Q: What chemical problem does this site on KhpA, an RNA-binding protein from Bacillota, pose for a minibinder?

A: A binder must cover a greasy patch of helical surface while accommodating the polar and charged groups around it. The structures and binding effects discussed here all come from computation, not measurement.

Q: These are the sequences.

Target: MNEPVPSGARALLVLLLSNLVDHPDAVRVLEQERSGAVIFRVSVHPEDVGKVVGRGGRIVKAIRNLVRAAASQEGRRAMVEVGSP

Starting binder: EEEEEEDEDDDFDEEAVRELLNAEDDEVEKKRRRFFNRALPNGDPSSPRPERLVERYARLVLRVFRFFREQGRGEIAVRQLKDFLRILREQIRQ

Backbone model:
């Protein structure tokens, strides 16, 4: 039994976002924990929202798949929400 | 050339991905820099140009692969990265 690395999934999410956007300094990731799950609330520069979502939501779907894989090593479900603010 | 054929369903360019995934970080950076420096002789480095998007996405894919490989989950990264690369290439072409 070993403590999962909590920043593993978050670190991957930050890596993904920082390389997809043109304003990496505006990237915010808020992590909210629940019983066995984690929600990542993502905020990016308004000009970068389309780059994170992609046509038809395809990029954000890929982000969710990758982050979910990273979180599964921690024994948790991960959800990624791209928010407005 | 590789003797073992992969059983992947896609006609995805898996050999090129394997080369990128097996390269050292410094070698990937060198190939990337040489390619884009020739393509962007006077470009604004802060501007999101197509060649910079290709470079950024290639670097991203390799870092994601390393993330999972270091956790002993390289097979997950190959599967997920095939889809990710396809989507990124479509995004560049728009």

What does the binder mutation F67M/Q80S do?

A: Phe67, in the binder's third helix, rests on the target's Gly8, Leu12 and Ala70, while Gln80, in the fourth, meets target Leu66. The design is predicted to bind much more weakly than its parent, the best design so far. No reliable bound arrangement emerges. Flexible methionine may be a poor substitute for a flat ring, but serine could share the blame.

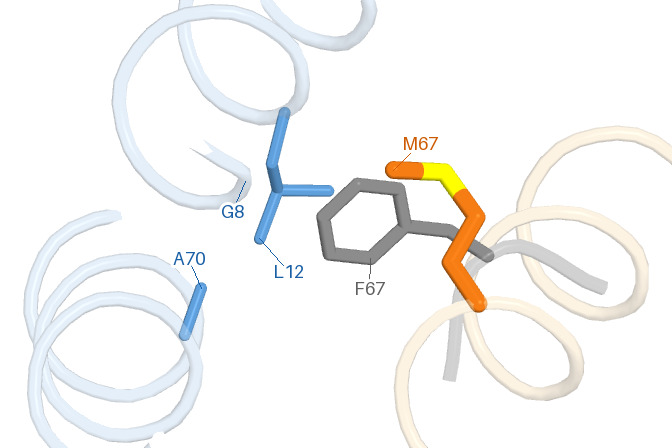
F67M beside target Gly8, Leu12 and Ala70, with the old side chain gray, the new one orange and target residues blue. Dashes in these pictures mark polar contacts in a single prediction; a bond that most other predictions lack is treated as absent in the text.

Q: What about L88F?

A: Leu88, in the fourth helix, only grazes target Leu20 and Ile59. Phenylalanine makes a far poorer predicted binder, with no dependable placement on the target. Perhaps the ring disturbs the binder's own packing.

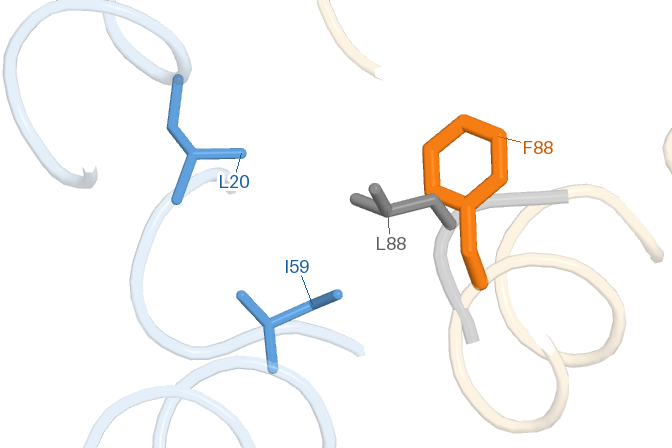
L88F with target Leu20 and Ile59.

Q: And L60Q/Q71L?

A: Both lie in the third helix, Leu60 against target Leu15, Leu16, Asn19 and Leu20, and Gln71 against target Gln73. Predicted binding is much weaker, and the complex is uncertain. Burying a polar amide among leucines is plausibly costly, although the two mutations are not separated.

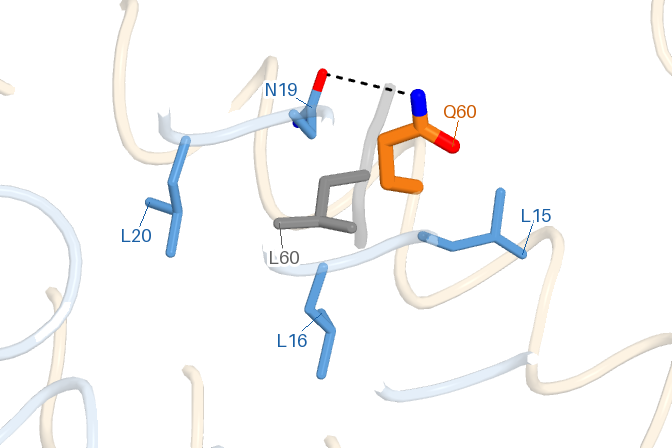
L60Q with target Leu15, Leu16, Asn19 and Leu20.

Q: How does R63K fare?

A: Arg63, in the third helix, leans on target Leu15. This design is predicted to bind more tightly and becomes the parent. Lysine keeps that contact and also touches and hydrogen-bonds to target Asn19. Binder Arg56 gains a hydrogen bond to the backbone of target Leu20, though binder Leu60 and Phe68 lose some packing. The shorter side chain probably places its charge better for Asn19.

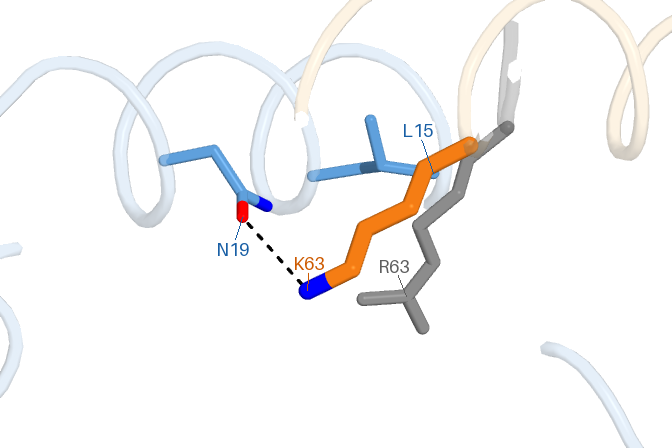
R63K with target Leu15 and Asn19.

Q: What happens with I76E/Q91A?

A: In the fourth helix, Ile76 touches target Gln73, while Gln91 lies against target Gly54, Arg55 and Ile59 and hydrogen-bonds to the Arg55 backbone. The result is a far poorer predicted binder. Glu76 still reaches Gln73, but Ala91 merely brushes target Arg58 and Ile59. Losing the amide's hydrogen bond is a likely cost, and the new charge may add another.

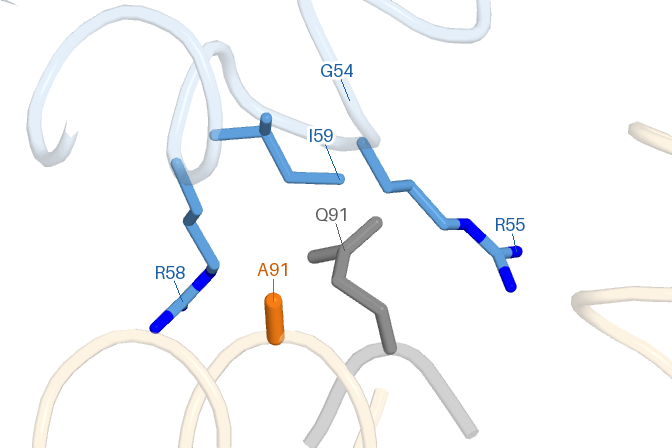
Q91A with target Gly54, Arg55, Arg58 and Ile59.

Q: And G74P/E90Y?

A: Gly74, in a binder loop, skims target Gln73, and Glu90, in the fourth helix, forms a salt bridge with target Arg58. The pair is predicted to bind more weakly. Pro74 makes no lasting contact, Tyr90 lies against target Arg55 and Arg58, and binder Leu81 loses target Leu66. The ring may not repay the lost charge pairing, or proline may strain the loop.

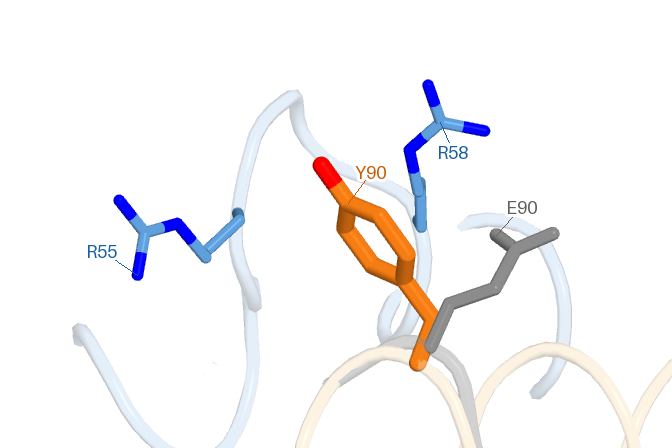
E90Y with target Arg55 and Arg58.

Q: What does F84V/Q91R do?

A: Phe84, in the fourth helix, covers target Leu16 and Leu66, and Gln91 holds the backbone of target Arg55. This design is predicted to bind far more weakly, and its position on the target is unresolved. Valine could leave a hollow between the leucines, while arginine would bring positive charge to an already positive region. Either might be responsible.

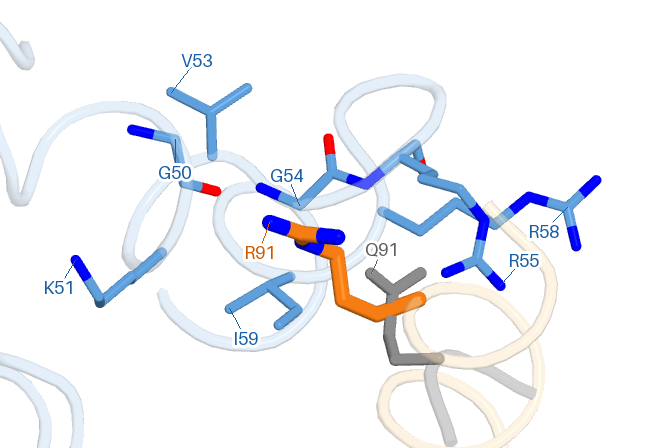
Q91R, laid onto the parent's pose, with target Gly50, Lys51, Val53, Gly54, Arg55, Arg58 and Ile59.

Q: What about I76A/Q80A?

A: In this parent, Ile76 meets target Gln73 and Gln80 meets target Asn65. The double alanine is a better predicted binder and is carried forward. Ala76 now sits on target Ala69, and Ala80 on target Asn65 and Leu66. Binder Val64 also gains Leu66, while Gln91 loses its packing against target Arg55. Small, helix-favoring side chains may let the helices settle closer, though neither mutation can be credited alone.

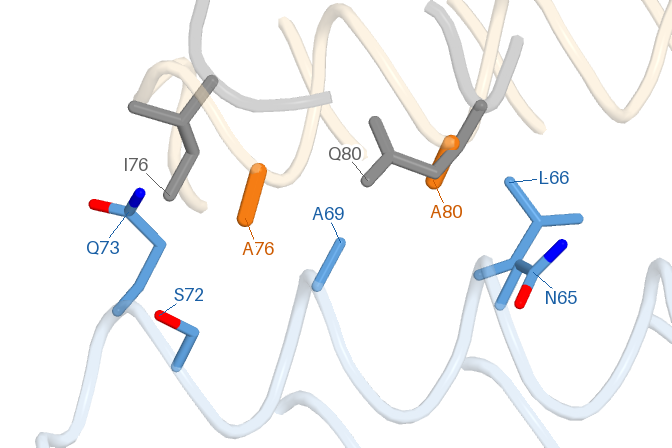
I76A/Q80A with target Asn65, Leu66, Ala69, Ser72 and Gln73.

Q: How does L88Y compare?

A: Leu88 now makes only glancing contact with target Ile59. With tyrosine, the design is predicted to bind more weakly. The ring finds no steady partner on the target, and binder Gln91 loses target Gly54, although Arg56 gains target Asn19. Both aromatics fare worse than leucine, suggesting that their shape fits poorly here.

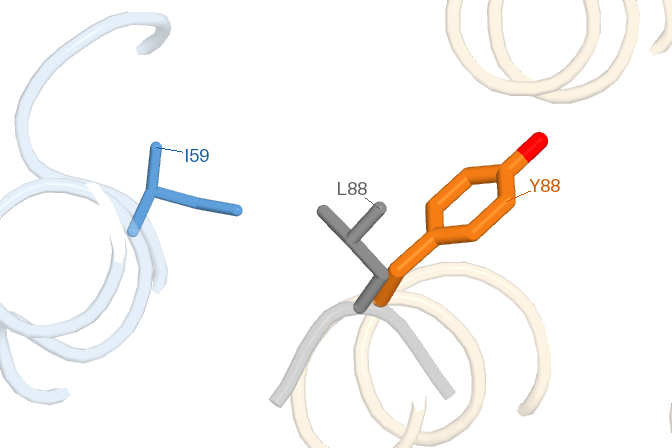
L88Y with target Ile59.

Q: And L21F/R73Q?

A: Leu21, in the binder's first helix, has no regular target contact, and its loop residue Arg73 scarcely reaches the target's Gln73. This is a much poorer predicted binder, with no convincing docked arrangement. Such sparse contacts do not explain the loss, which might involve the binder's fold.

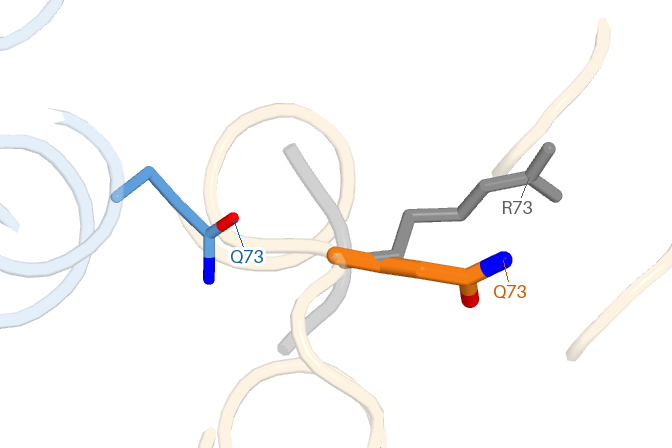
R73Q, laid onto the parent's pose, with target Gln73.

Q: What comes of D13S/I87A?

A: Asp13 occupies a binder loop without steady target contact, while Ile87, in the fourth helix, presses on target Arg58, Ile59 and Ala62. Together the mutations are predicted to weaken binding. Ser13 makes no steady contact either, and Ala87 keeps Arg58 and Ile59 but loses Ala62. Binder Lys63, Val64 and Gln91 lose packing on target Asn19, Leu66 and Gly54, respectively. The interface looks looser, but the cause could be either mutation.

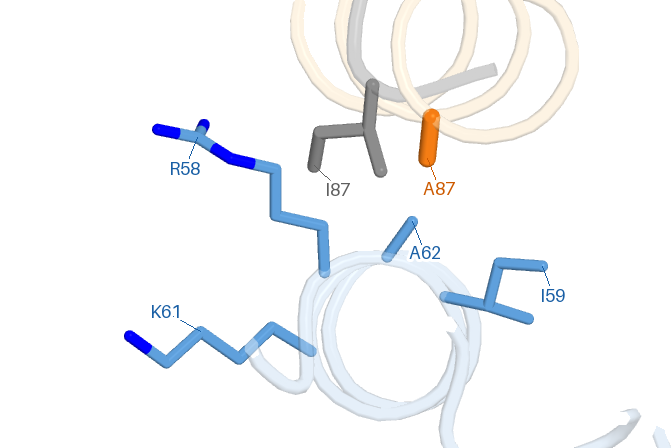
I87A with target Arg58, Ile59, Lys61 and Ala62.

Q: What about Q71R alone?

A: Gln71 lightly touches target Gly8 in this parent. Arginine is predicted to bind much more weakly, yielding no trustworthy complex. So slight a contact does not account for that, though added length or charge may be unwelcome here.

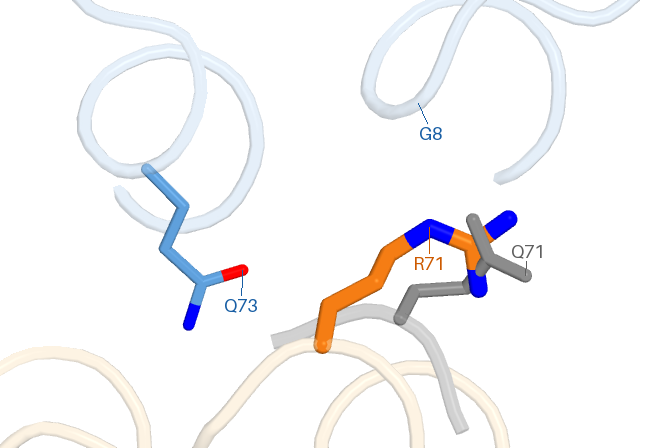
Q71R with target Gly8 and Gln73.

Q: And L60W/F67M?

A: Leu60 nestles against target Leu16, Asn19 and Leu20, and Phe67 spans target Gly8, Ala11, Leu12 and Ala70. The design is a far poorer predicted binder and has no well-defined binding mode. Tryptophan may be too bulky and methionine may cover too little. Every design altering either position does badly, but none isolates one mutation.

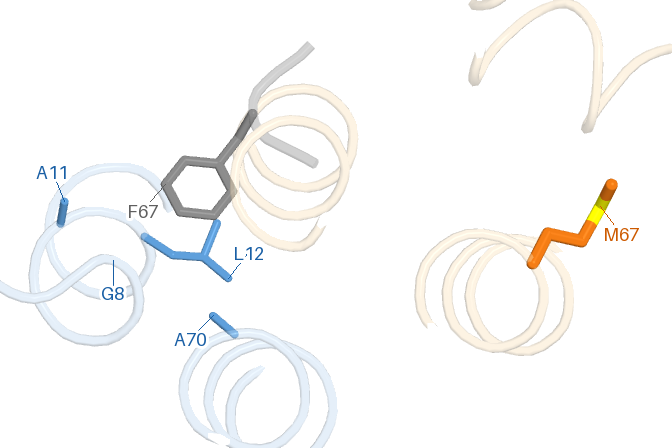
F67M, laid onto the parent's pose, with target Gly8, Ala11, Leu12 and Ala70.

Q: How does P50Q/I87A fare?

A: Pro50, in the third helix, has no persistent target contact, and Ile87 still meets target Arg58, Ile59 and Ala62. This combination is predicted to bind more tightly and becomes the parent. Gln50 stays off the target, Ala87 again loses Ala62, and Lys63 and Val64 shed the same packing as with D13S/I87A. The contacts do not explain the gain. Since I87A appears in opposite outcomes, its partner mutation seems to matter, and replacing proline may steady the helix.

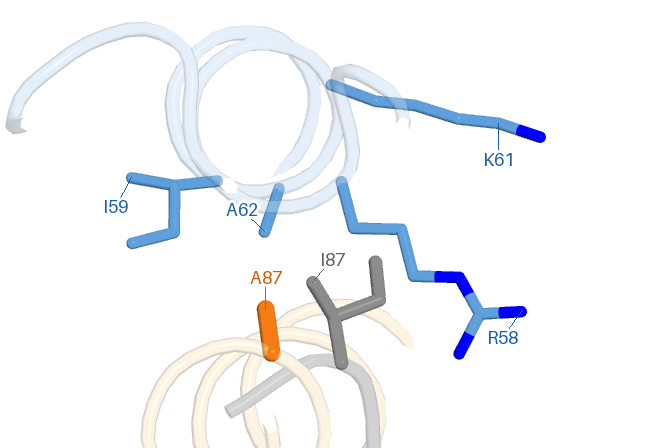
I87A with target Arg58, Ile59, Lys61 and Ala62.

Q: What does E51R do?

A: Glu51, in the third helix, does not steadily engage the target. Predicted binding is essentially unchanged, so the parent stays. Arginine makes no steady contact either, which is probably why the charge reversal is tolerated.

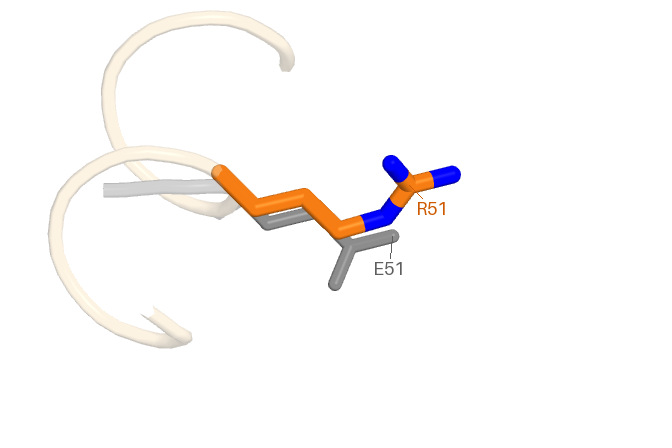
E51R, with no target residue close enough to draw.

Q: And A39G?

A: Ala39, in the second helix, also lacks a steady target contact. The design is predicted to bind about as tightly as the parent, which is retained. Glycine stays off the interface, and a salt bridge appears between binder Glu90 and target Arg58 without evident benefit.

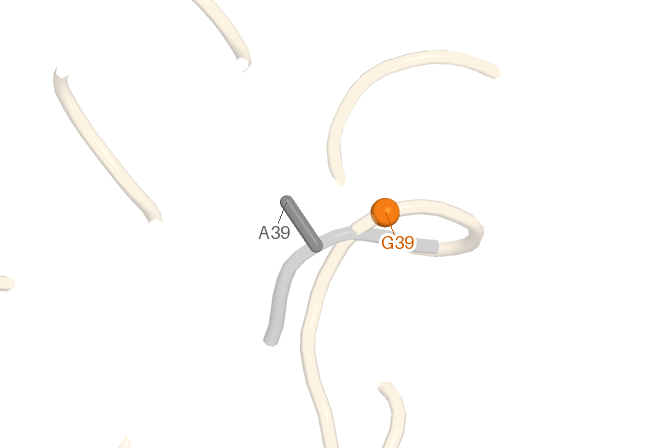
A39G, with no target residue close enough to draw.

Q: Which design is best overall?

A: The one carrying P50Q/R63K/I76A/Q80A/I87A, which has a confidently modelled interface and is predicted to bind far more tightly than the start.

Final binder: EEEEEEDEDDDFDEEAVRELLNAEDDEVEKKRRRFFNRALPNGDPSSPRQERLVERYARLVLKVFRFFREQGRGEAAVRALKDFLRALREQIRQ

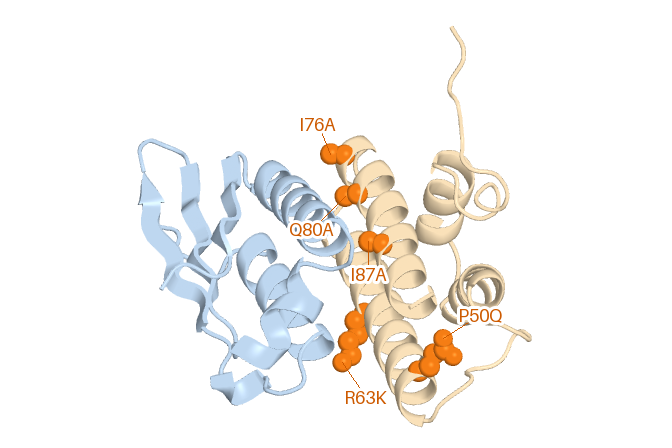
The final complex, with the target pale blue, the binder pale orange and side chains that differ from the start as orange spheres.

Q: What does this target want from a binder?

A: The predictions favor a hydrophobic center, with binder Leu60, Phe67, Phe68 and Phe84 covering target Leu12, Leu16, Leu20 and Leu66, assisted by Tyr57 and Leu81. Around it they favor well-placed polar groups: binder Arg56 pairing with target Asp22, Lys63 bonding to target Asn19, and Gln91 bonding to the backbone of target Arg55. Alanines at binder positions 76 and 80 work as a pair, while alanine at 87 depends on context.

They disfavor aromatics at binder position 88 and arginine at 71. Replacing Leu60, Phe67, Phe84 or Gln91 also looks risky, although that evidence comes only from paired mutations.